# Side-chain requirements of a minibinder for a Chloroflexota nucleotidyltransferase domain

The target is a nucleotidyltransferase domain-containing protein from Chloroflexota. Its binding site comprises a helix bearing both hydrophobic and charged side chains, an adjoining strand, and loops rich in aspartate.

Target sequence: MAAKTKFVVKLLPNEKKAVREFLAAMNLAYGGVIQSASLFGSKARGDWTQDSDIDIVLVVAGDDHQIRREMIHLLSEIELNYDVLLDVRVISAERWQYYADIKAGLYQNITRDAVPIRMYKKRINSLSRAG

The starting design is a helical minibinder of 73 residues: MTFEEVWEAFKREVREILRENPNASLKELLTFIYLYYQDEVKHLLNYAERMRFLMLFKKLWKEIQEEHRRKHG

Folding the sequences together gives this model.
């Protein structure tokens, strides 16, 4: 039996916009502490359940409680503005490493199928920076 | 629970959040309400119900914003 092939991620245009804007806002607020952002779950696997949440994990340095509170606010605005459903998990790098060490099922499931999401930033200015 | 029962229970909790936090900002209120939704409500609803819930919550939130501006404007 052939090994299971990783499926191509498929997000609708409004879903891509929502994820991009959510992550841009998080990066603006917390970019210095966000170590990774990944899509996981059925959307990342290419599972054809057409009606499913968009699952995202953010691994962050430091205190994830404050970041989660601000994330929830941004999440509400994005979901309300784009009519999309996001399921976002914020996990400290320390807790994430712990899950890796014990081979937690959640960690293994996420890392097996995860698709990194680019934390894209628009170039601000190429001419005003003086060396 | 039916969708209608979940929605009515949610509205009741929203009223409690508003009553318990008379001086909270709109940002704080939305955060409290959405935390309750995420932690206590979302898992009770399937995808179609979550989409319907979102549409209803958009209307409720507009009403909350209007009332908040009247109280604190």
């Amino acid at each position: 039996m052939a090994a299971k092939t990783k499926f191509v991620v498929k997000l609708l245009p409004n879903e891509k916009k929502a994820v991009r804007e959510f992550l841009a806002a998080m990066n603006l607020a917390y970019g210095g502490v966000i170590q990774s952002a990944s899509l996981f779950g059925s959307k990342a696997r290419g599972d054809w359940t057409q009606d499913s949440d968009i699952d995202i994990v953010l691994v962050v340095a430091g205190d994830d409680h404050q970041i989660r509170r601000e994330m929830i606010h941004l999440l509400s605005e994005i979901e309300l503005n784009y009519d999309v459903l996001l399921d976002v998990r914020v996990i400290s790098a320390e807790r994430w490493q712990y899950y890796a060490d014990i081979k937690a099922g959640l960690y293994q499931n996420i890392t097996r199928d995860a698709v990194p999401i680019r934390m894209y930033k628009k170039r601000i200015n190429s001419l005003s920076r003086a060396g | 629970m039916t969708f209608e029962e979940v929605w009515e229970a949610f509205k009741r909790e929203v009223r409690e959040i508003l009553r318990e936090n008379p001086n909270a900002s709109l940002k704080e209120l939305l955060t409290f309400i959405y935390l309750y939704y995420q932690d206590e409500v979302k898992h009770l609803l399937n995808y179609a119900e979550r989409m319907r819930f979102l549409m209803l919550f958009k209307k409720l939130w507009k009403e909350i914003q209007e009332e908040h501006r009247r109280k604190h404007g």

Each step mutates the reference, meaning the best binder so far, and is judged against it. The structures and binding effects, however plausible, are computed and have not been measured.

## 1. K27E+K58R

Binder Lys27 rests against target His73, while Lys58 touches target Leu80, hydrogen-bonds to its backbone and forms a salt bridge with Asp83. K27E+K58R is expected to weaken binding, and the reference stands. Both new residues keep the old contacts, while binder Leu30 gains target His73 and binder Leu54 loses target Asp83. These shifts do not clearly explain the decline.

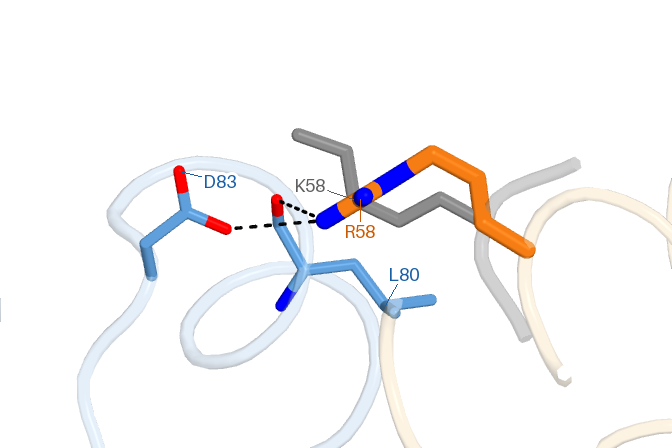
K58R beside target Leu80 and Asp83, with the old side chain gray, the new one orange and target residues blue. Throughout, dashed lines are the polar contacts of just the one model drawn; the text follows the consensus of the predictions, so the two can differ.

## 2. K27N+L54A+W61M

Lys27 meets target His73, Leu54 in helix 3 lies against target Glu79, Leu80 and Asp83, and Trp61 grazes target Leu80. When K27N+L54A+W61M is applied, predicted binding should weaken greatly. No reliable complex emerges. Lost hydrophobic bulk is a likely cause, although no mutation is isolated.

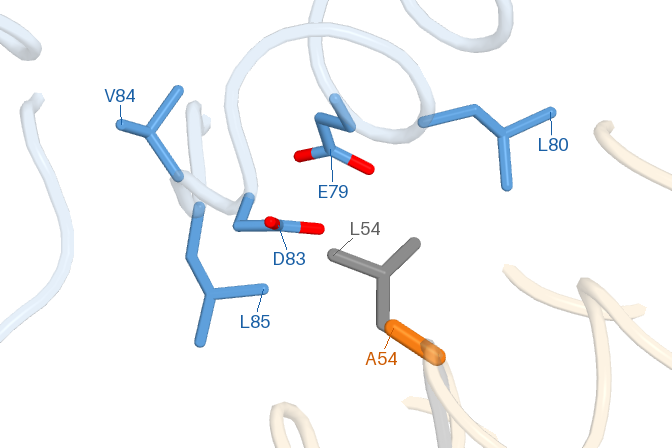
L54A superimposed on the earlier design's pose, near target Glu79, Leu80 and Asp83.

## 3. Q38I+L54S+K58A

Gln38 skims the target helix, while Leu54 and Lys58 both engage target Leu80 and Asp83. For binding, Q38I+L54S+K58A is computed to be highly unfavorable. The binder cannot be placed with confidence, perhaps because two shortened side chains leave that patch uncovered.

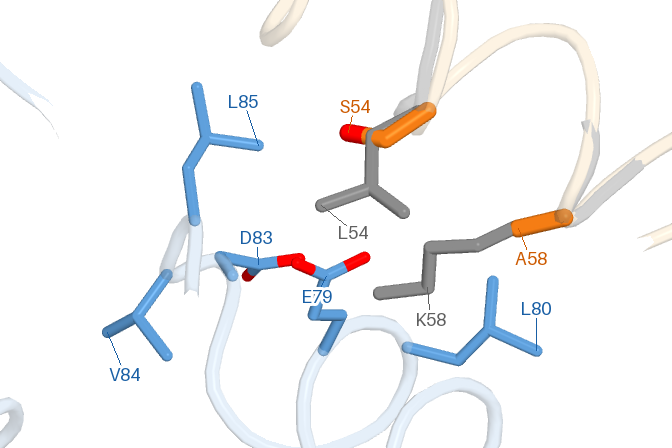
L54S+K58A overlaid on the earlier design's pose, with target Glu79, Leu80 and Asp83.

## 4. K58S

Lys58, the partner of target Leu80 and Asp83, now changes alone. In the presence of K58S, modelled binding appears diminished. Serine only brushes Leu80 and loses both the salt bridge and the backbone hydrogen bond, suggesting that lysine's reach and charge are useful here.

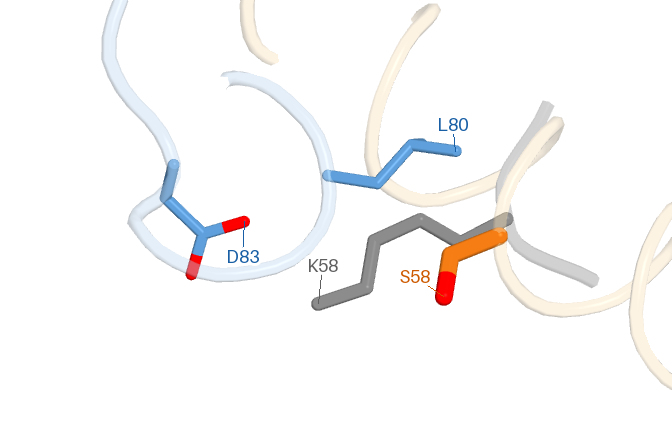
K58S next to target Leu80 and Asp83.

## 5. L35Y+K58F

Leu35 in helix 2 sits on target Ile72, and Lys58 spans target Leu80 and Asp83. Were the binder to take on L35Y+K58F, the predicted result would be a large loss of binding. No dependable pose is found. Phenylalanine cannot form a salt bridge, and either ring may crowd the interface.

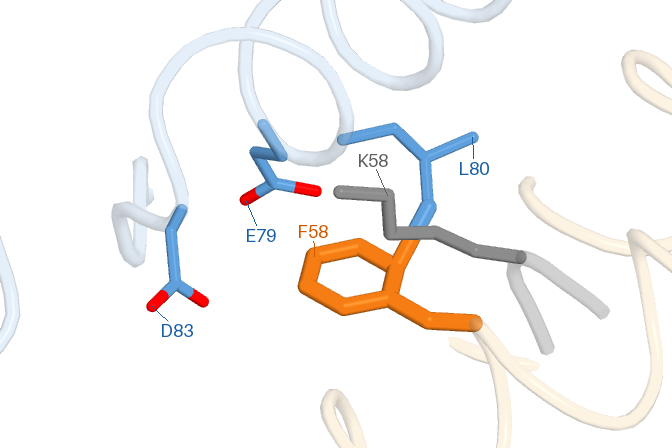
K58F with target Glu79, Leu80 and Asp83.

## 6. Y47H

Tyr47 in helix 3 lies against target Asp51, Ser52 and Leu85. Y47H is expected to improve binding and is carried into the new reference. His47 touches and hydrogen-bonds to target Asp53, and binder Leu30 gains contact with target His73. The added polar bond to the acidic loop may account for the gain.

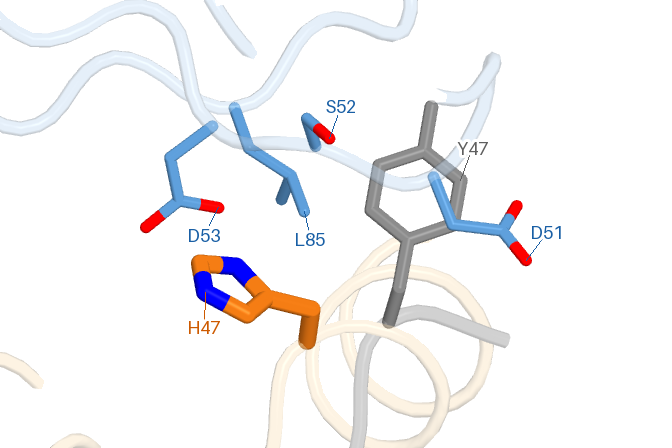
Y47H among target Asp51, Ser52, Asp53 and Leu85.

## 7. K27E+K42M+R50F

Lys27 touches target His73, Lys42 bonds to target Asp87 and the Leu86 backbone, and Arg50 pairs with target Asp53 while resting on Leu85. When K27E+K42M+R50F is applied, computed binding should weaken sharply. The bound arrangement becomes uncertain, plausibly because positive charges facing the aspartates are removed.

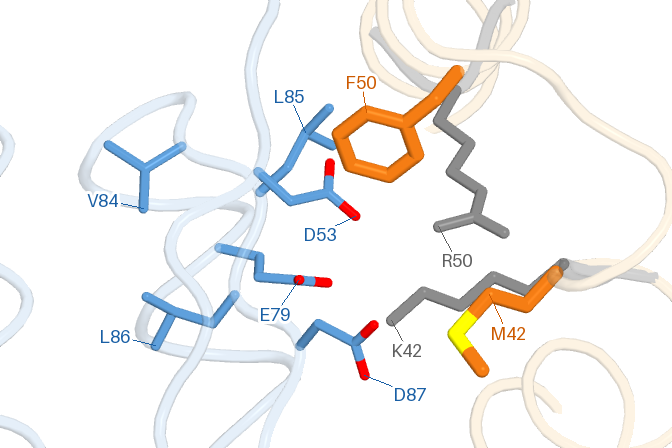
K42M+R50F placed on the earlier design's pose, near target Asp53, Leu85, Leu86 and Asp87.

## 8. Y34V+Q38W

Tyr34 in helix 2 covers target Ile72, Leu75, Ser76 and Glu79, hydrogen-bonding to the last, while Gln38 grazes the same helix. The prediction for Y34V+Q38W with this target is strongly unfavorable. Val34 keeps only Ile72 and Ser76, and Trp38 meets Ile72 and Leu75. New hydrogen bonds from binder Thr31 and His47 apparently cannot compensate for the missing tyrosine, the added bulk of tryptophan, or both.

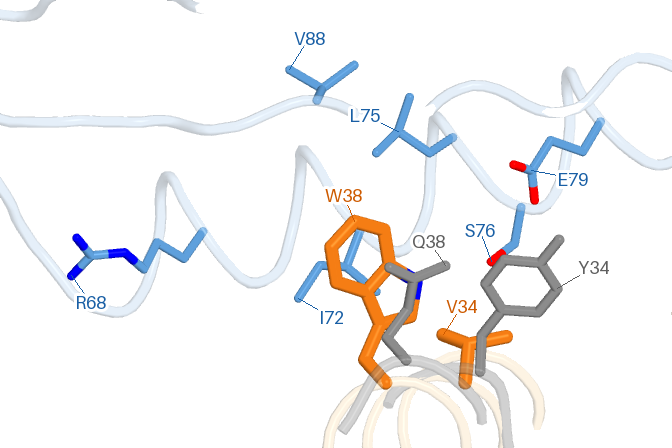
Y34V+Q38W against target Ile72, Leu75, Ser76 and Glu79.

## 9. W61A

Trp61 in helix 3 makes only glancing contact with target Leu80. With W61A present, predicted binding appears greatly diminished, and no trustworthy pose remains. So slight a contact does not explain the loss; the large ring may instead support the binder's own fold.

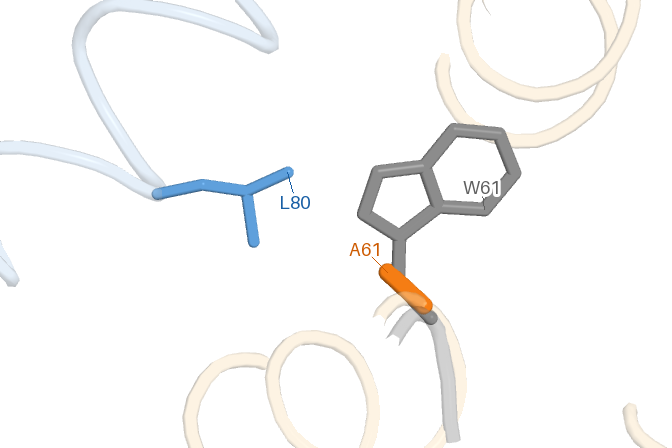
W61A mapped onto the earlier design's pose, beside target Leu80.

## 10. L54A+F57Y

Leu54 and Phe57 both press on target Leu80, with Leu54 also reaching target Glu79, Asp83 and Leu85. Were the binder to adopt L54A+F57Y, a severe loss of binding would be expected. The complex is no longer well defined. A cavity left by alanine or a poorly accommodated tyrosine hydroxyl could be responsible.

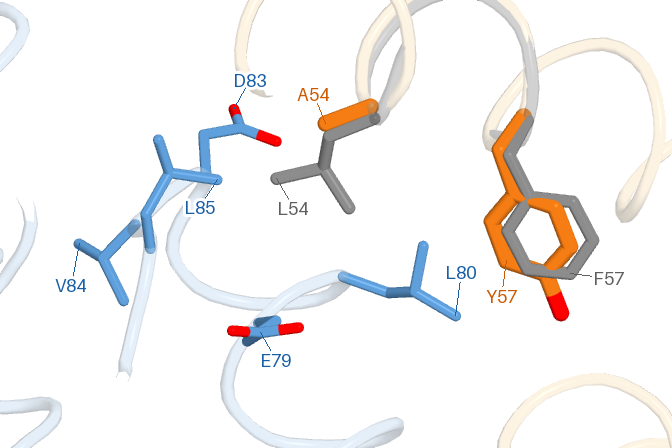
L54A+F57Y superimposed on the earlier design's pose, around target Leu80, Asp83 and Leu85.

## 11. L30A

Leu30 in helix 2 nestles against target His73, Ser76 and Leu80. L30A is expected to weaken binding greatly, leaving no reliable placement. Alanine is probably too short to fill the space along these successive turns of the target helix.

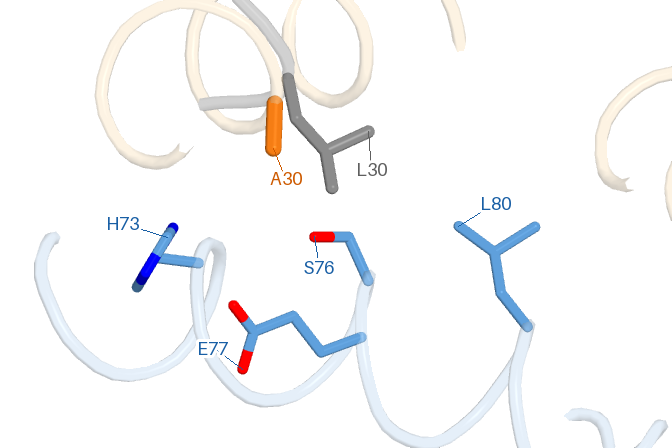
L30A facing target His73, Ser76 and Leu80.

## 12. R50H

Binder Arg50 forms a salt bridge with target Asp53 and leans on Leu85. When R50H is applied, modelled binding should fall steeply. No convincing complex is obtained, presumably because histidine is shorter and mostly uncharged.

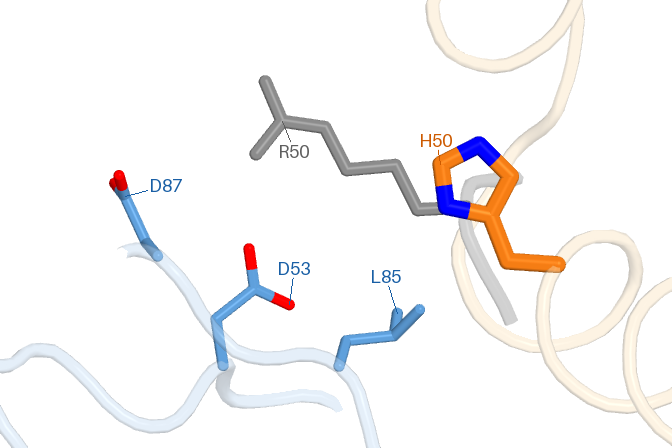
R50H near target Asp53, Leu85 and Asp87.

## 13. Q38R+H47R+M55I

Gln38 lightly touches the target helix, including Arg68; His47 bonds to target Asp53, and Met55 contacts target Asp83. Q38R+H47R+M55I is predicted to be very unfavorable for binding. Without a credible pose the cause stays open, though repulsion between binder Arg38 and target Arg68 is one possibility.

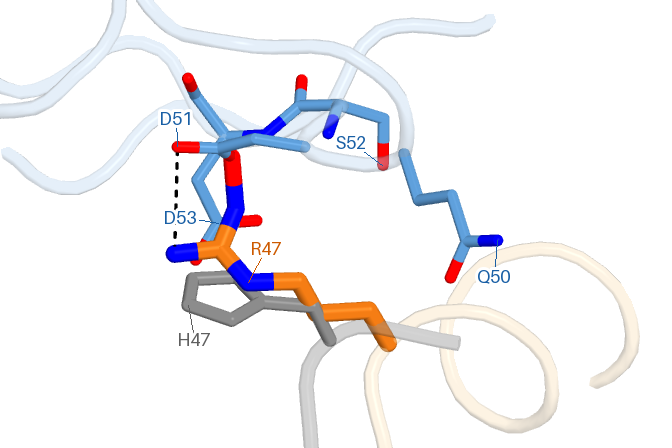
H47R beside target Gln50, Asp51, Ser52 and Asp53.

## 14. L54F

Leu54 fits among target Glu79, Leu80, Asp83 and Leu85. In the presence of L54F, computed binding appears much diminished. Phenylalanine retains these neighbors, but binder Lys58 loses its hydrogen bond to target Leu80, and binder Leu30 and Met55 lose target His73 and Asp83, respectively. The larger ring may wedge the surfaces apart.

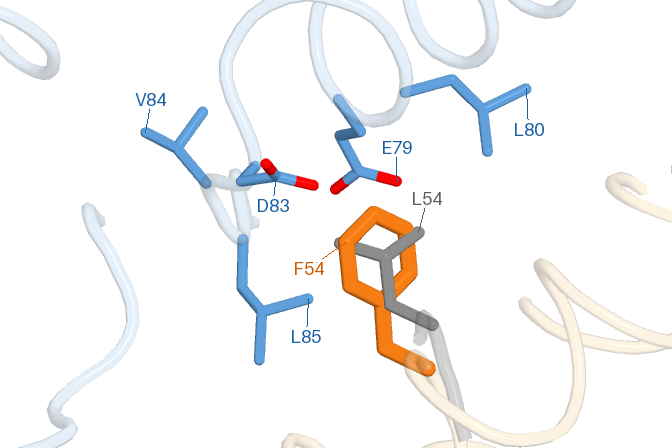
L54F amid target Glu79, Leu80, Asp83 and Leu85.

## 15. L30S+D39E+K42I

Leu30 lies along the target helix, Asp39 pairs with target Arg68, and Lys42 bonds to target Leu86 and Asp87. Were the binder to acquire L30S+D39E+K42I, the modelled result would be a major loss of binding. Its position becomes uncertain. Shortening Leu30 may suffice, as step 11 suggests, but the other mutations could contribute.

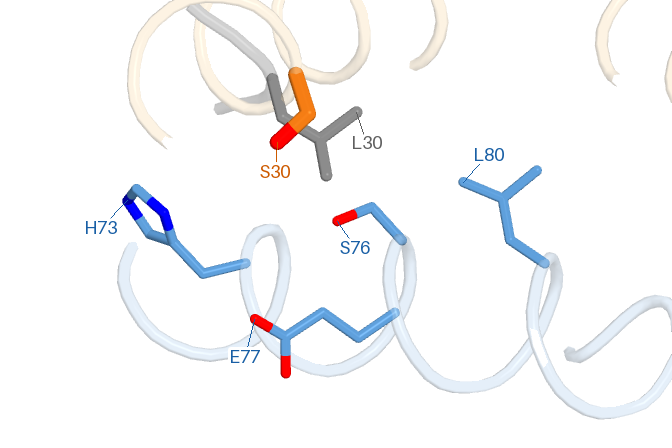
L30S opposite target His73, Ser76 and Leu80.

## 16. F32D+R50K

Phe32 in helix 2 has no lasting target contact, whereas Arg50 engages target Asp53 and Leu85. F32D+R50K is expected to improve binding, and both mutations join Y47H in the reference. Asp32 forms a salt bridge with target Arg69, and Lys50 preserves arginine's contacts. Among other shifts, binder Lys27 gains a bridge to target Glu70, while binder Lys42 loses its bridge to target Asp87. Better charge pairing along the target helix is a plausible explanation, although neither mutation is tested alone.

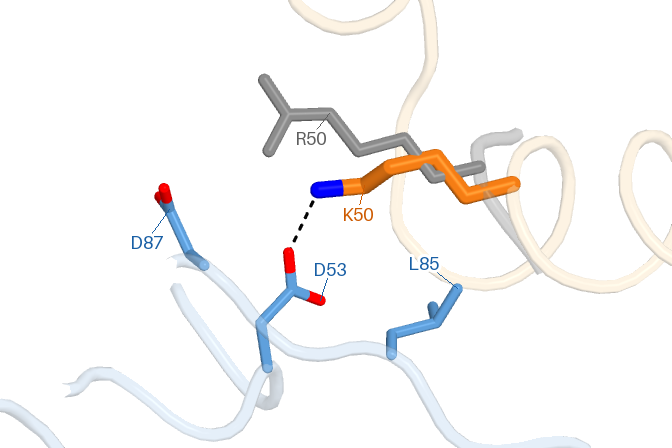
R50K with target Asp53, Leu85 and Asp87.

## 17. K27R

Lys27 now pairs with target Glu70 and touches His73. When K27R is applied, predicted binding should persist about unchanged, so the reference keeps lysine. Arginine retains both contacts and adds a hydrogen bond to His73, which seems to bring little benefit.

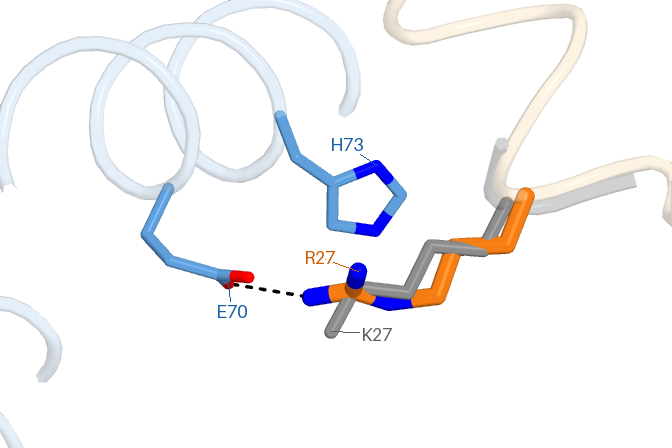
K27R alongside target Glu70 and His73.

## 18. R15E+E40N+H47Y

Arg15 in helix 1 and Glu40 in helix 2 make no sustained target contact; His47 now touches target Ser52 and Leu85 and bonds to Asp53. R15E+E40N+H47Y is computed to be favorable for binding, and all three mutations are retained. The restored Tyr47 lies against target Asp51, Ser52 and Leu85 without the hydrogen bond. Since the opposite exchange helps in step 6, the contacts do not explain this gain, which may reflect the other two mutations or the altered background.

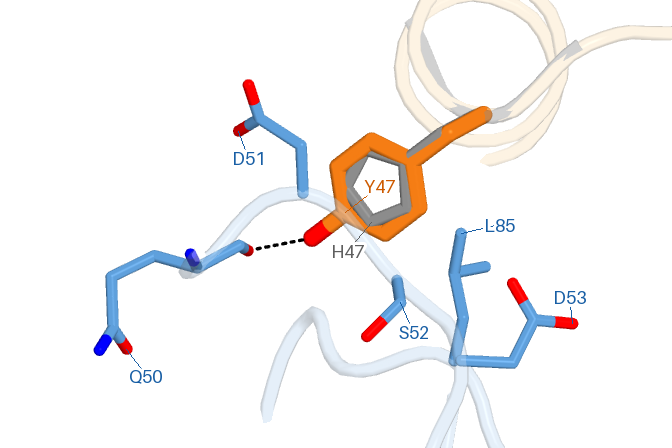
H47Y near target Asp51, Ser52, Asp53 and Leu85.

## The resulting design and the target's preferences

The best design comes from step 18. It differs from the start by R15E+F32D+E40N+R50K and is predicted to bind far better, through a confidently modelled interface.

Final sequence: MTFEEVWEAFKREVEEILRENPNASLKELLTDIYLYYQDNVKHLLNYAEKMRFLMLFKKLWKEIQEEHRRKHG

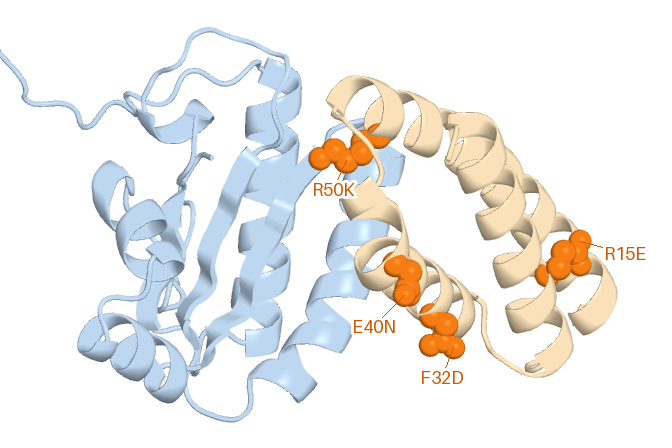
The final complex, with the target pale blue, the binder pale orange and side chains that differ from the start as orange spheres.

The predictions favor a closely fitted hydrophobic center, in which binder Leu30, Tyr34, Leu35, Leu54 and Phe57 cover the target helix from Ile72 to Leu80. Single mutations support leucine at positions 30 and 54 and tryptophan at the peripheral position 61; evidence for the others comes from contacts and combined changes.

Around this center they favor complementary charges: binder Asp32 and Asp39 opposite target Arg69 and Arg68, lysine or arginine at 27 opposite target Glu70, long positive side chains at 42 and 50 near target Asp53, and lysine at 58 beside target Asp83. Position 47 accommodates tyrosine or histidine. The predictions argue against shrinking Leu30 or Trp61, enlarging Leu54 to phenylalanine, and removing the positive charges that face the target's aspartates.